Designing a nanobody against a glutaredoxin domain-containing protein

The target is a glutaredoxin domain-containing protein from Paenibacillaceae: MSEINQKEPIQIYTIPTCSDCHFAKRYFNEQQIPFIEYNCEEDMKYAKEVLEMTGKQIVPTIVIQDKVFVGFAENLNEISKLLQ

Our starting nanobody, numbered sequentially along its chain, is: EVQLVESGGRLVRTGGSLRLSCAASGRTSSIYEMGWFRQAPGKEREVVAAIFLSNGFTWHADFVKGRFTISRDNAKNTVYLQMNSLKPEDTAVYYCAADDSPYGFDDEDRYWGQGTQVTVSS

Co-folded model of the target and the binder:
Amino acid sequence: MSEINQKEPIQIYTIPTCSDCHFAKRYFNEQQIPFIEYNCEEDMKYAKEVLEMTGKQIVPTIVIQDKVFVGFAENLNEISKLLQ
Amino acid sequence: EVQLVESGGRLVRTGGSLRLSCAASGRTSSIYEMGWFRQAPGKEREVVAAIFLSNGFTWHADFVKGRFTISRDNAKNTVYLQMNSLKPEDTAVYYCAADDSPYGFDDEDRYWGQGTQVTVSS
Repeated sequence: MSEINQKEPIQIYTIPTCSDCHFAKRYFNEQQIPFIEYNCEEDMKYAKEVLEMTGKQIVPTIVIQDKVFVGFAENLNEISKLLQ
Repeated sequence: EVQLVESGGRLVRTGGSLRLSCAASGRTSSIYEMGWFRQAPGKEREVVAAIFLSNGFTWHADFVKGRFTISRDNAKNTVYLQMNSLKPEDTAVYYCAADDSPYGFDDEDRYWGQGTQVTVSS
């Protein structure tokens, strides 16, 4: 029996009109994977965090286990393997 | 550099069906994602459905799931929104949108059509 250490939840940086962002959130919800959403339209500091991490103003930006993914649909195969 | 032209919006009765089309022209080879948005009077624009051109995945908002279906033709420059079981609350201007990057940060980096009016009468 393993007790899994409490992990940092997945962090996803979004805007409301981002379809790829909605795709990602539905995927995580259907897999019952917890995540924290940072809405870049509500607080400019999140947009600055994305720029600092990736060099671009890009959503979704998804942080999983210290890895940063830019875009969800394009990275779905790698993300799904990482979360298995 | 990408132009989008929607068509097909009109007046229909509650329970009716309608198919919207969006034809893309210009630099279409770089389009990553196309989708449909709608805006009712006095409301913010909201995402209805999207199709991701690299892998064919589709996504539909919960409020239209089971009633609306996004699809594309074989030429891959036209997307459709099949709208079934229409309700008065579906009345809105429907906009086609395209992203030439999978990583659009705000709406100003996205291409928009001029919209097509859908009106659903009771």

Every structure and binding outcome here comes from computational prediction, and none is measured.

1. The F105V replacement, in the nanobody's CDR3, is predicted to leave affinity about the same. Phenylalanine lies against target C40, A47, V50, Q57, I58 and V59, whereas valine reaches only C40 and Q57, adding a backbone hydrogen bond with the latter. Binder Y103 gains contact with target C18, and binder R110 loses its bond to target T17. Gains may offset losses, and the starting design remains our best so far, the incumbent.

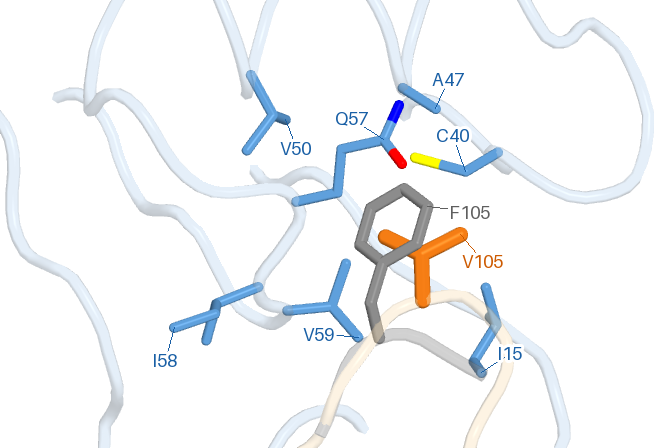
F105V, with the old side chain gray, the new one orange, and target residues including C40, Q57 and V59 blue. Only one of the repeated predictions is pictured each time, with dashes for its possible hydrogen bonds; a bond that most other predictions lack is treated as absent in the text.

2. Next comes N55I in CDR2, and predicted binding worsens. Asparagine hydrogen-bonds to the backbone of target A73, which an isoleucine side chain cannot do. That loss is a plausible cause, although the variant cannot be placed reliably on the target.

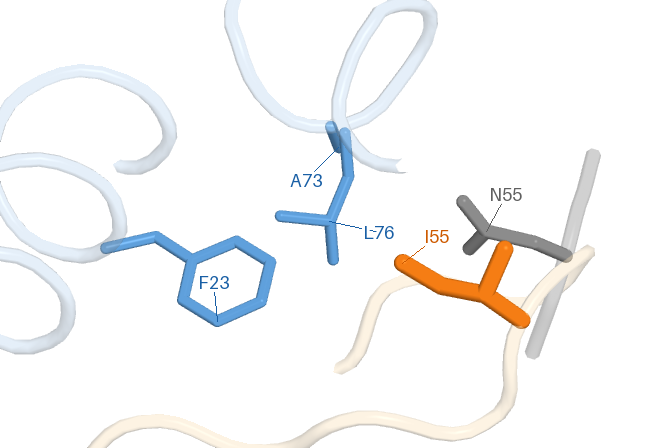
N55I beside target F23, A73 and L76.

3. Grafting G104S onto the incumbent improves its modelled grip. This CDR3 glycine only grazes target I15 and V59, while serine hydrogen-bonds to the backbone of target Q57. Binder P102 now also meets target V70 and G71, and binder Y103 meets target V59, suggesting a better-seated loop. We carry G104S forward.

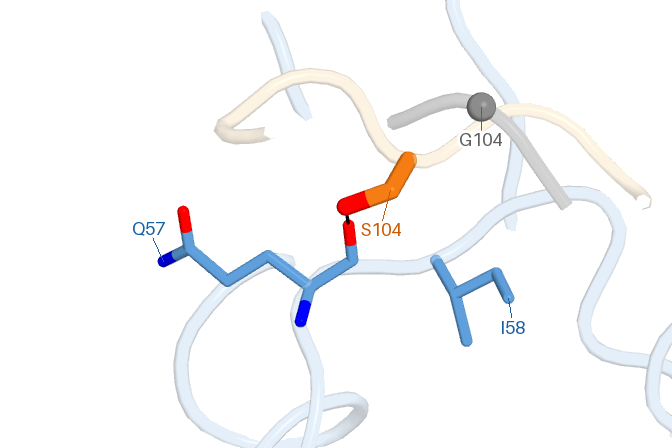
G104S beside target Q57 and I58.

4. The F105H replacement severely compromises predicted affinity. In the incumbent, phenylalanine sits among target I15, C40, A47, Q57, I58 and V59. Histidine gives no trustworthy structure to inspect, but its polar ring probably suits this largely nonpolar patch poorly. The earlier tolerance of valine suggests that hydrophobicity matters more here than having a ring.

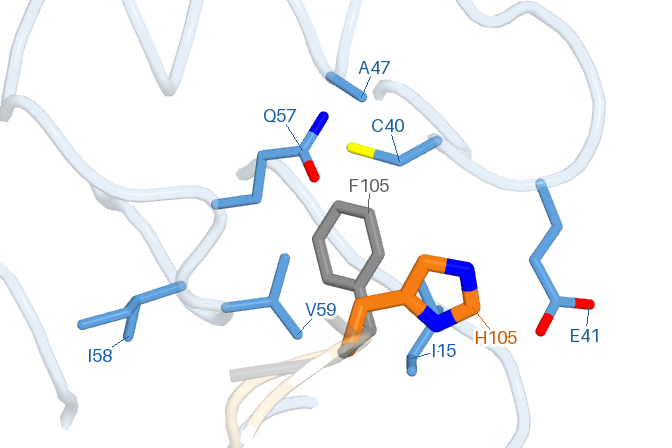
F105H among target residues including I15, C40, A47 and I58.

5. We turn to R110N in CDR3, and computed binding becomes far worse. Arginine only brushes target T17 in this incumbent, and the variant's position on the target is uncertain. So faint a contact does not explain so large a loss.

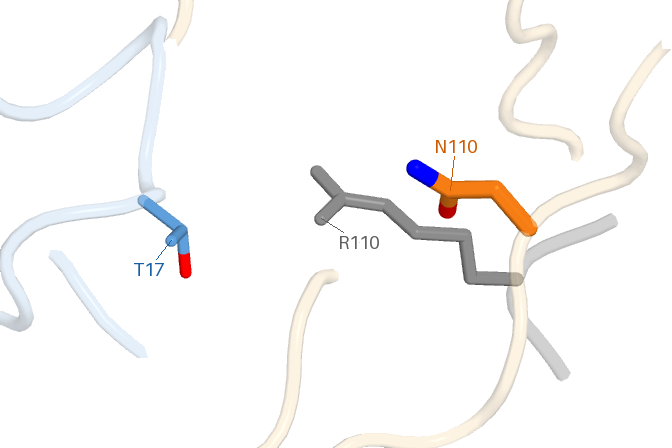
R110N beside target T17.

6. Adding Y32A/E33S in CDR1 greatly loosens the predicted grip. Binder Y32 hydrogen-bonds to target D20 and the backbone of target E74, and also rests against E74, while binder E33 bonds to target S19. Shorter side chains presumably cannot span these gaps, but we have no dependable structure and cannot divide the blame.

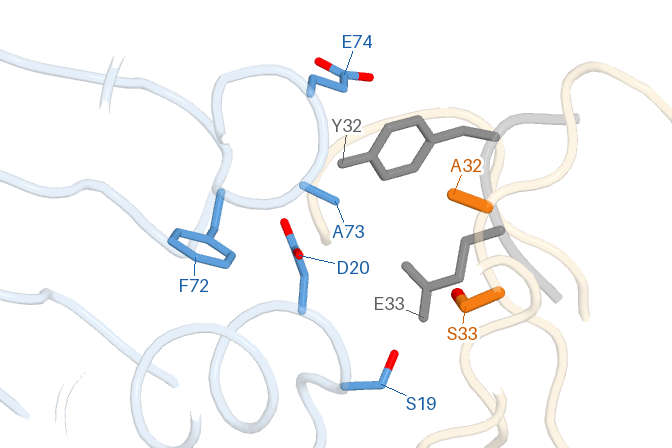
Y32A/E33S near target S19, D20 and E74.

7. The S104H replacement compromises expected affinity. Histidine leans on target I58 but gives up serine's bond to the target Q57 backbone, and binder P102 loses contact with target V70. A small hydrogen-bonding side chain seems to fit better than either glycine or this ring, so serine stays.

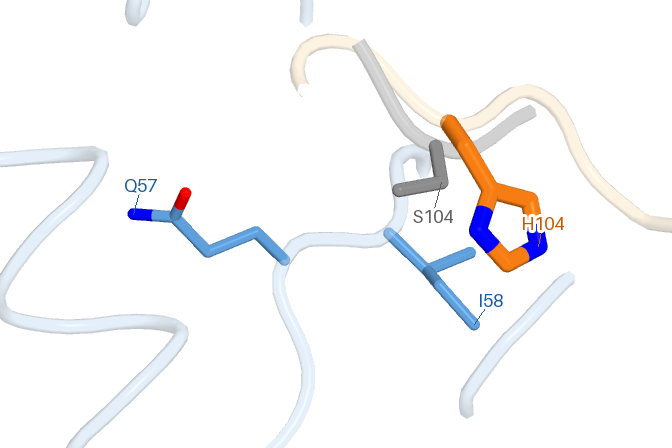
S104H beside target Q57 and I58.

8. Now consider A50M in CDR2: modelled binding worsens. Alanine scarcely reaches target S19, and methionine presses against it. The added contact brings no benefit, perhaps because a long nonpolar side chain crowds a small polar residue.

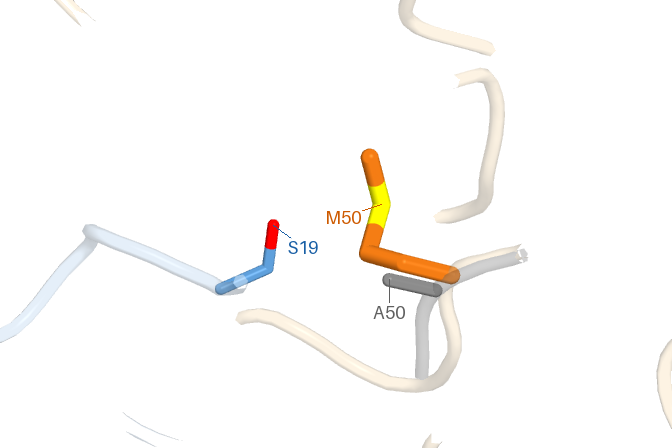
A50M beside target S19.

9. Grafting L53W/Y103L onto the incumbent tightens its predicted grip. In CDR2, neither residue at position 53 makes lasting contact with the target. In CDR3, leucine keeps tyrosine's contacts with target I15 and V59, including the backbone bond to V59, and adds target C18, while binder E33 loses its bond to target S19. Leucine may fit this nonpolar spot better, but the two effects are not separated. Both replacements go forward.

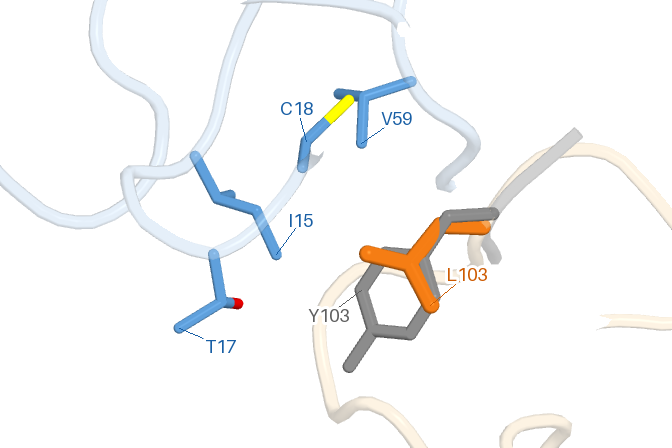
Y103L among target I15, T17, C18 and V59.

10. The R110N replacement, tried on this new incumbent, again sharply reduces predicted affinity. Here arginine hydrogen-bonds to the backbone of target T17, and asparagine makes no lasting contact, probably for lack of reach. Binder E33 regains its bond to target S19, but framework residue V47 parts from target H22.

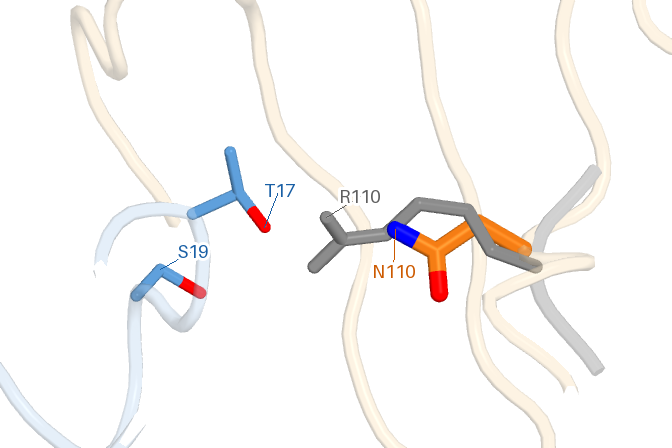
R110N near target T17 and S19.

11. With P102L in CDR3, computed binding worsens. Leucine retains proline's contacts with target I58 and V70 but loses G71, and binder Y32 loses its bond to target D20, although binder E33 bonds to target S19 again. Proline's rigid ring may help shape the loop, and we keep it.

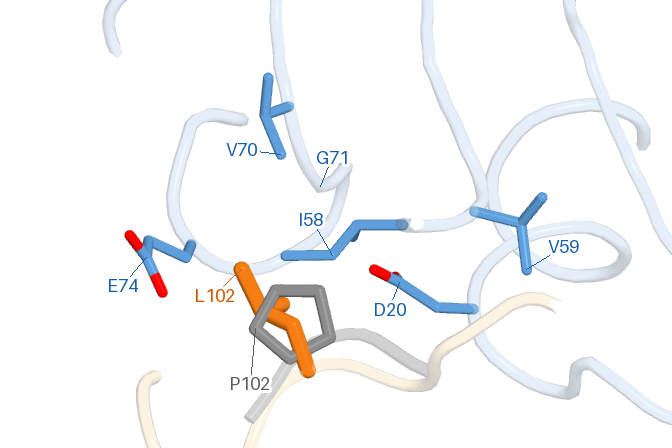
P102L near target residues including I58, V70 and G71.

12. Putting D99L into the incumbent greatly strengthens its modelled grip. Neither residue at this CDR3 position steadily touches the target, so the effect looks indirect. Binder Y32 trades a hydrogen bond to target D20 for one to target E74, and target S19 gains a bond from binder E33 and contact with binder F52. Binder V47 and P102 lose target H22 and G71, respectively. Exchanging a charge for a nonpolar group may settle the loops, though these shifts do not clearly explain the size of the gain. We carry D99L forward.

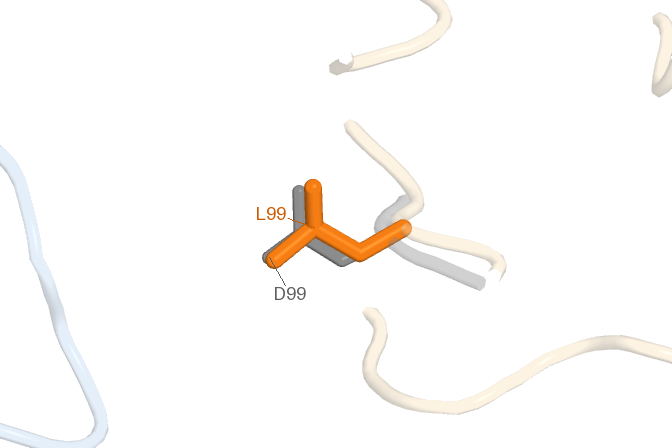
D99L, with no target residue near enough to be drawn.

13. The R110L replacement badly compromises predicted affinity. Leucine cannot supply arginine's hydrogen bond to the target T17 backbone and finds no stable contact of its own, while binder S54 stops resting against target E74. With asparagine also disfavored, this position seems to need both length and a hydrogen-bond donor.

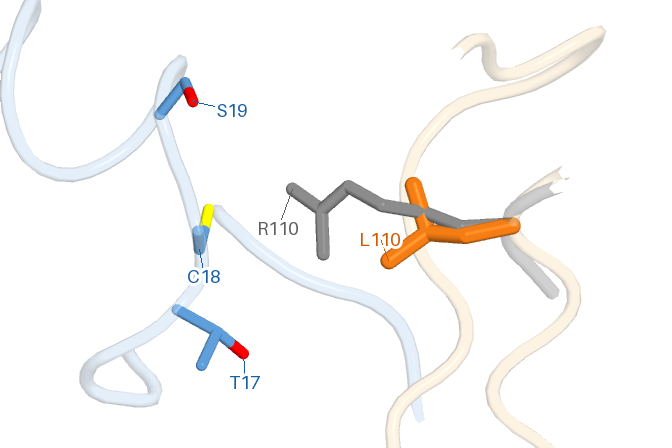
R110L near target T17, C18 and S19.

14. Here we take F52Y in CDR2, and expected binding worsens. Phenylalanine nestles against target S19, D20, F23 and A73. Tyrosine keeps the last three contacts and hydrogen-bonds to S19 and the backbones of S19 and D20. Binder W59 and K65 gain packing against target S19 and R26, respectively, while binder S54 loses its packing against target E74. The new bonds may not repay the cost of burying a hydroxyl.

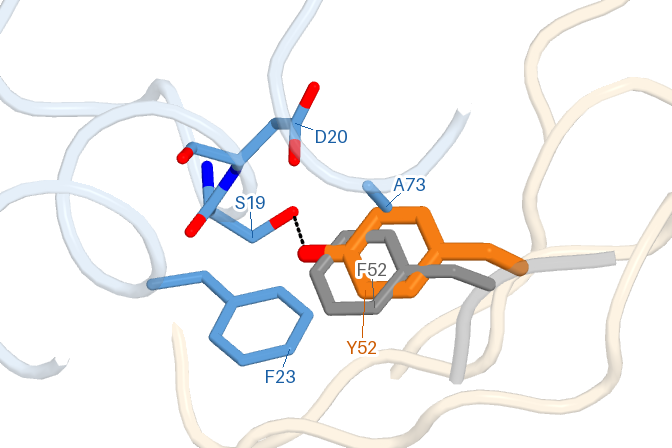
F52Y among target S19, D20, F23 and A73.

15. Grafting F52P/S54T onto the incumbent loosens its computed grip drastically. Proline removes the aromatic ring that meets target F23 and may distort CDR2. Threonine adds a methyl group where serine bonds to the backbone of target E74. No reliable arrangement emerges, and either replacement could be responsible.

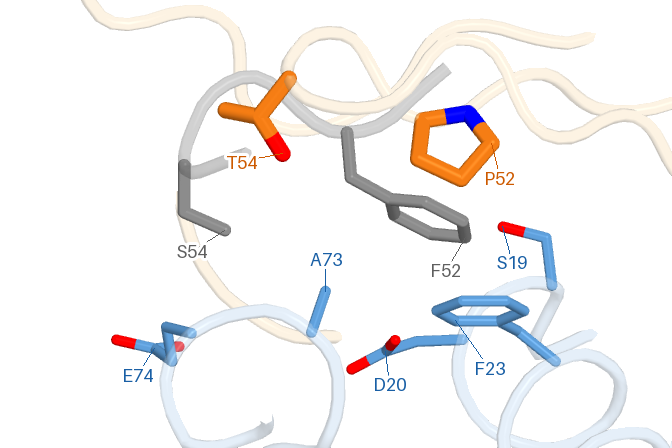
F52P/S54T near target S19, D20, F23, A73 and E74.

16. The L103F/D106L pair in CDR3 sharply lowers predicted affinity. Phenylalanine keeps target I15 and V59 and the backbone bond, but loses C18. At binder position 106, both residues lie against target Q57. The lost contact is one suspect and the lost charge another.

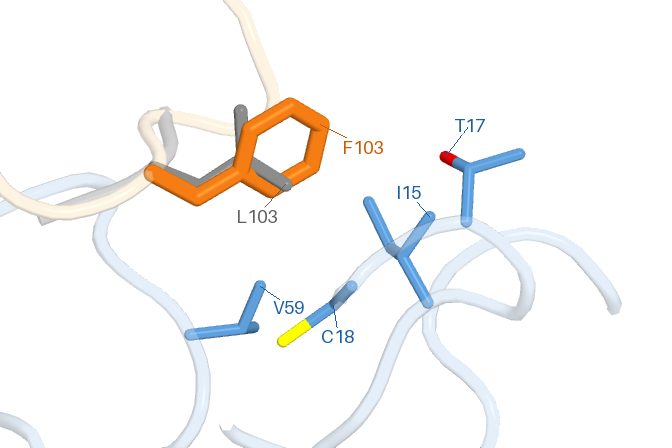
L103F among target I15, T17, C18 and V59.

17. With L103W alone, modelled binding becomes far worse. Tryptophan also keeps target I15 and V59 and the backbone bond while losing C18. Binder F52 and S54 lose packing against target S19 and E74, respectively, and binder R110 loses its bond to target T17. The bulky ring may disturb the wider interface, so leucine stays.

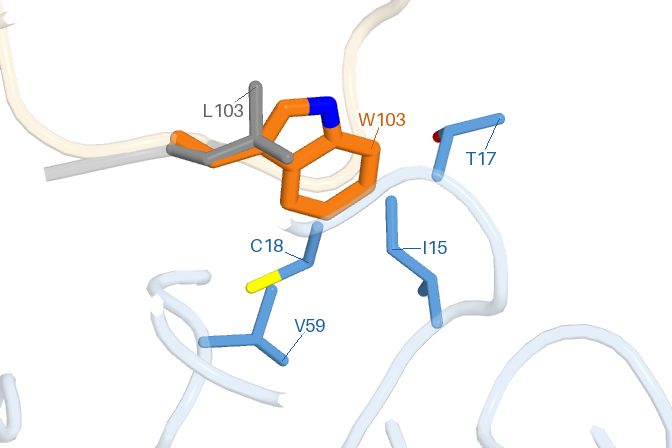
L103W among target I15, T17, C18 and V59.

The best design overall is variant 12, which carries L53W/D99L/Y103L/G104S and is predicted to bind far better than the start, with a confidently modelled interface: EVQLVESGGRLVRTGGSLRLSCAASGRTSSIYEMGWFRQAPGKEREVVAAIFWSNGFTWHADFVKGRFTISRDNAKNTVYLQMNSLKPEDTAVYYCAALDSPLSFDDEDRYWGQGTQVTVSS

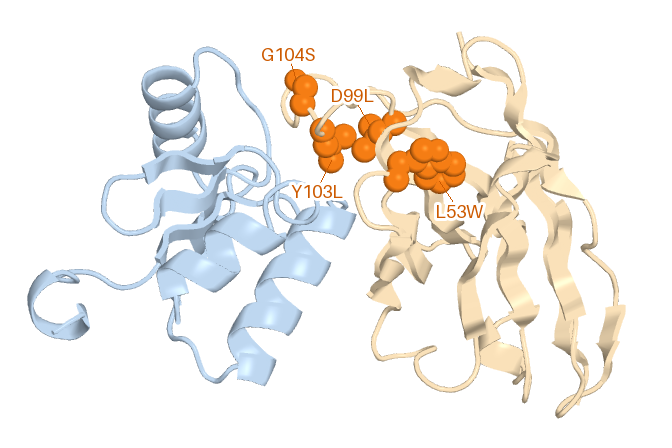
The final complex, with the target pale blue, the binder pale orange and side chains that differ from the start as orange spheres.

So what does this target want? In CDR3, the predictions favor nonpolar packing secured by hydrogen bonds to the target's backbone. That means proline at 102 against target I58 and V70, leucine at 103 against target I15, C18 and V59, and a hydrophobic residue at 105 near target C40. Binder S104 and R110 bond to the backbones of target Q57 and T17, respectively, and leucine is preferred to aspartate at binder position 99 despite making no steady contact.

Elsewhere, the favored design sets binder F52, F57 and W59 around target F23. Polar links join binder Y32 and S54 to target E74, binder E33 to target S19, and binder N55 to target A73. Framework D62 and K65 form salt bridges with target R26 and E30, respectively, though like F57 and W59 they are never varied here.

The predictions argue against large aromatic rings at binder position 103, histidine at 104 or 105, extra bulk at 50, an added hydroxyl at 52, and giving up N55, P102 or R110. More contacts do not by themselves make a better predicted binder.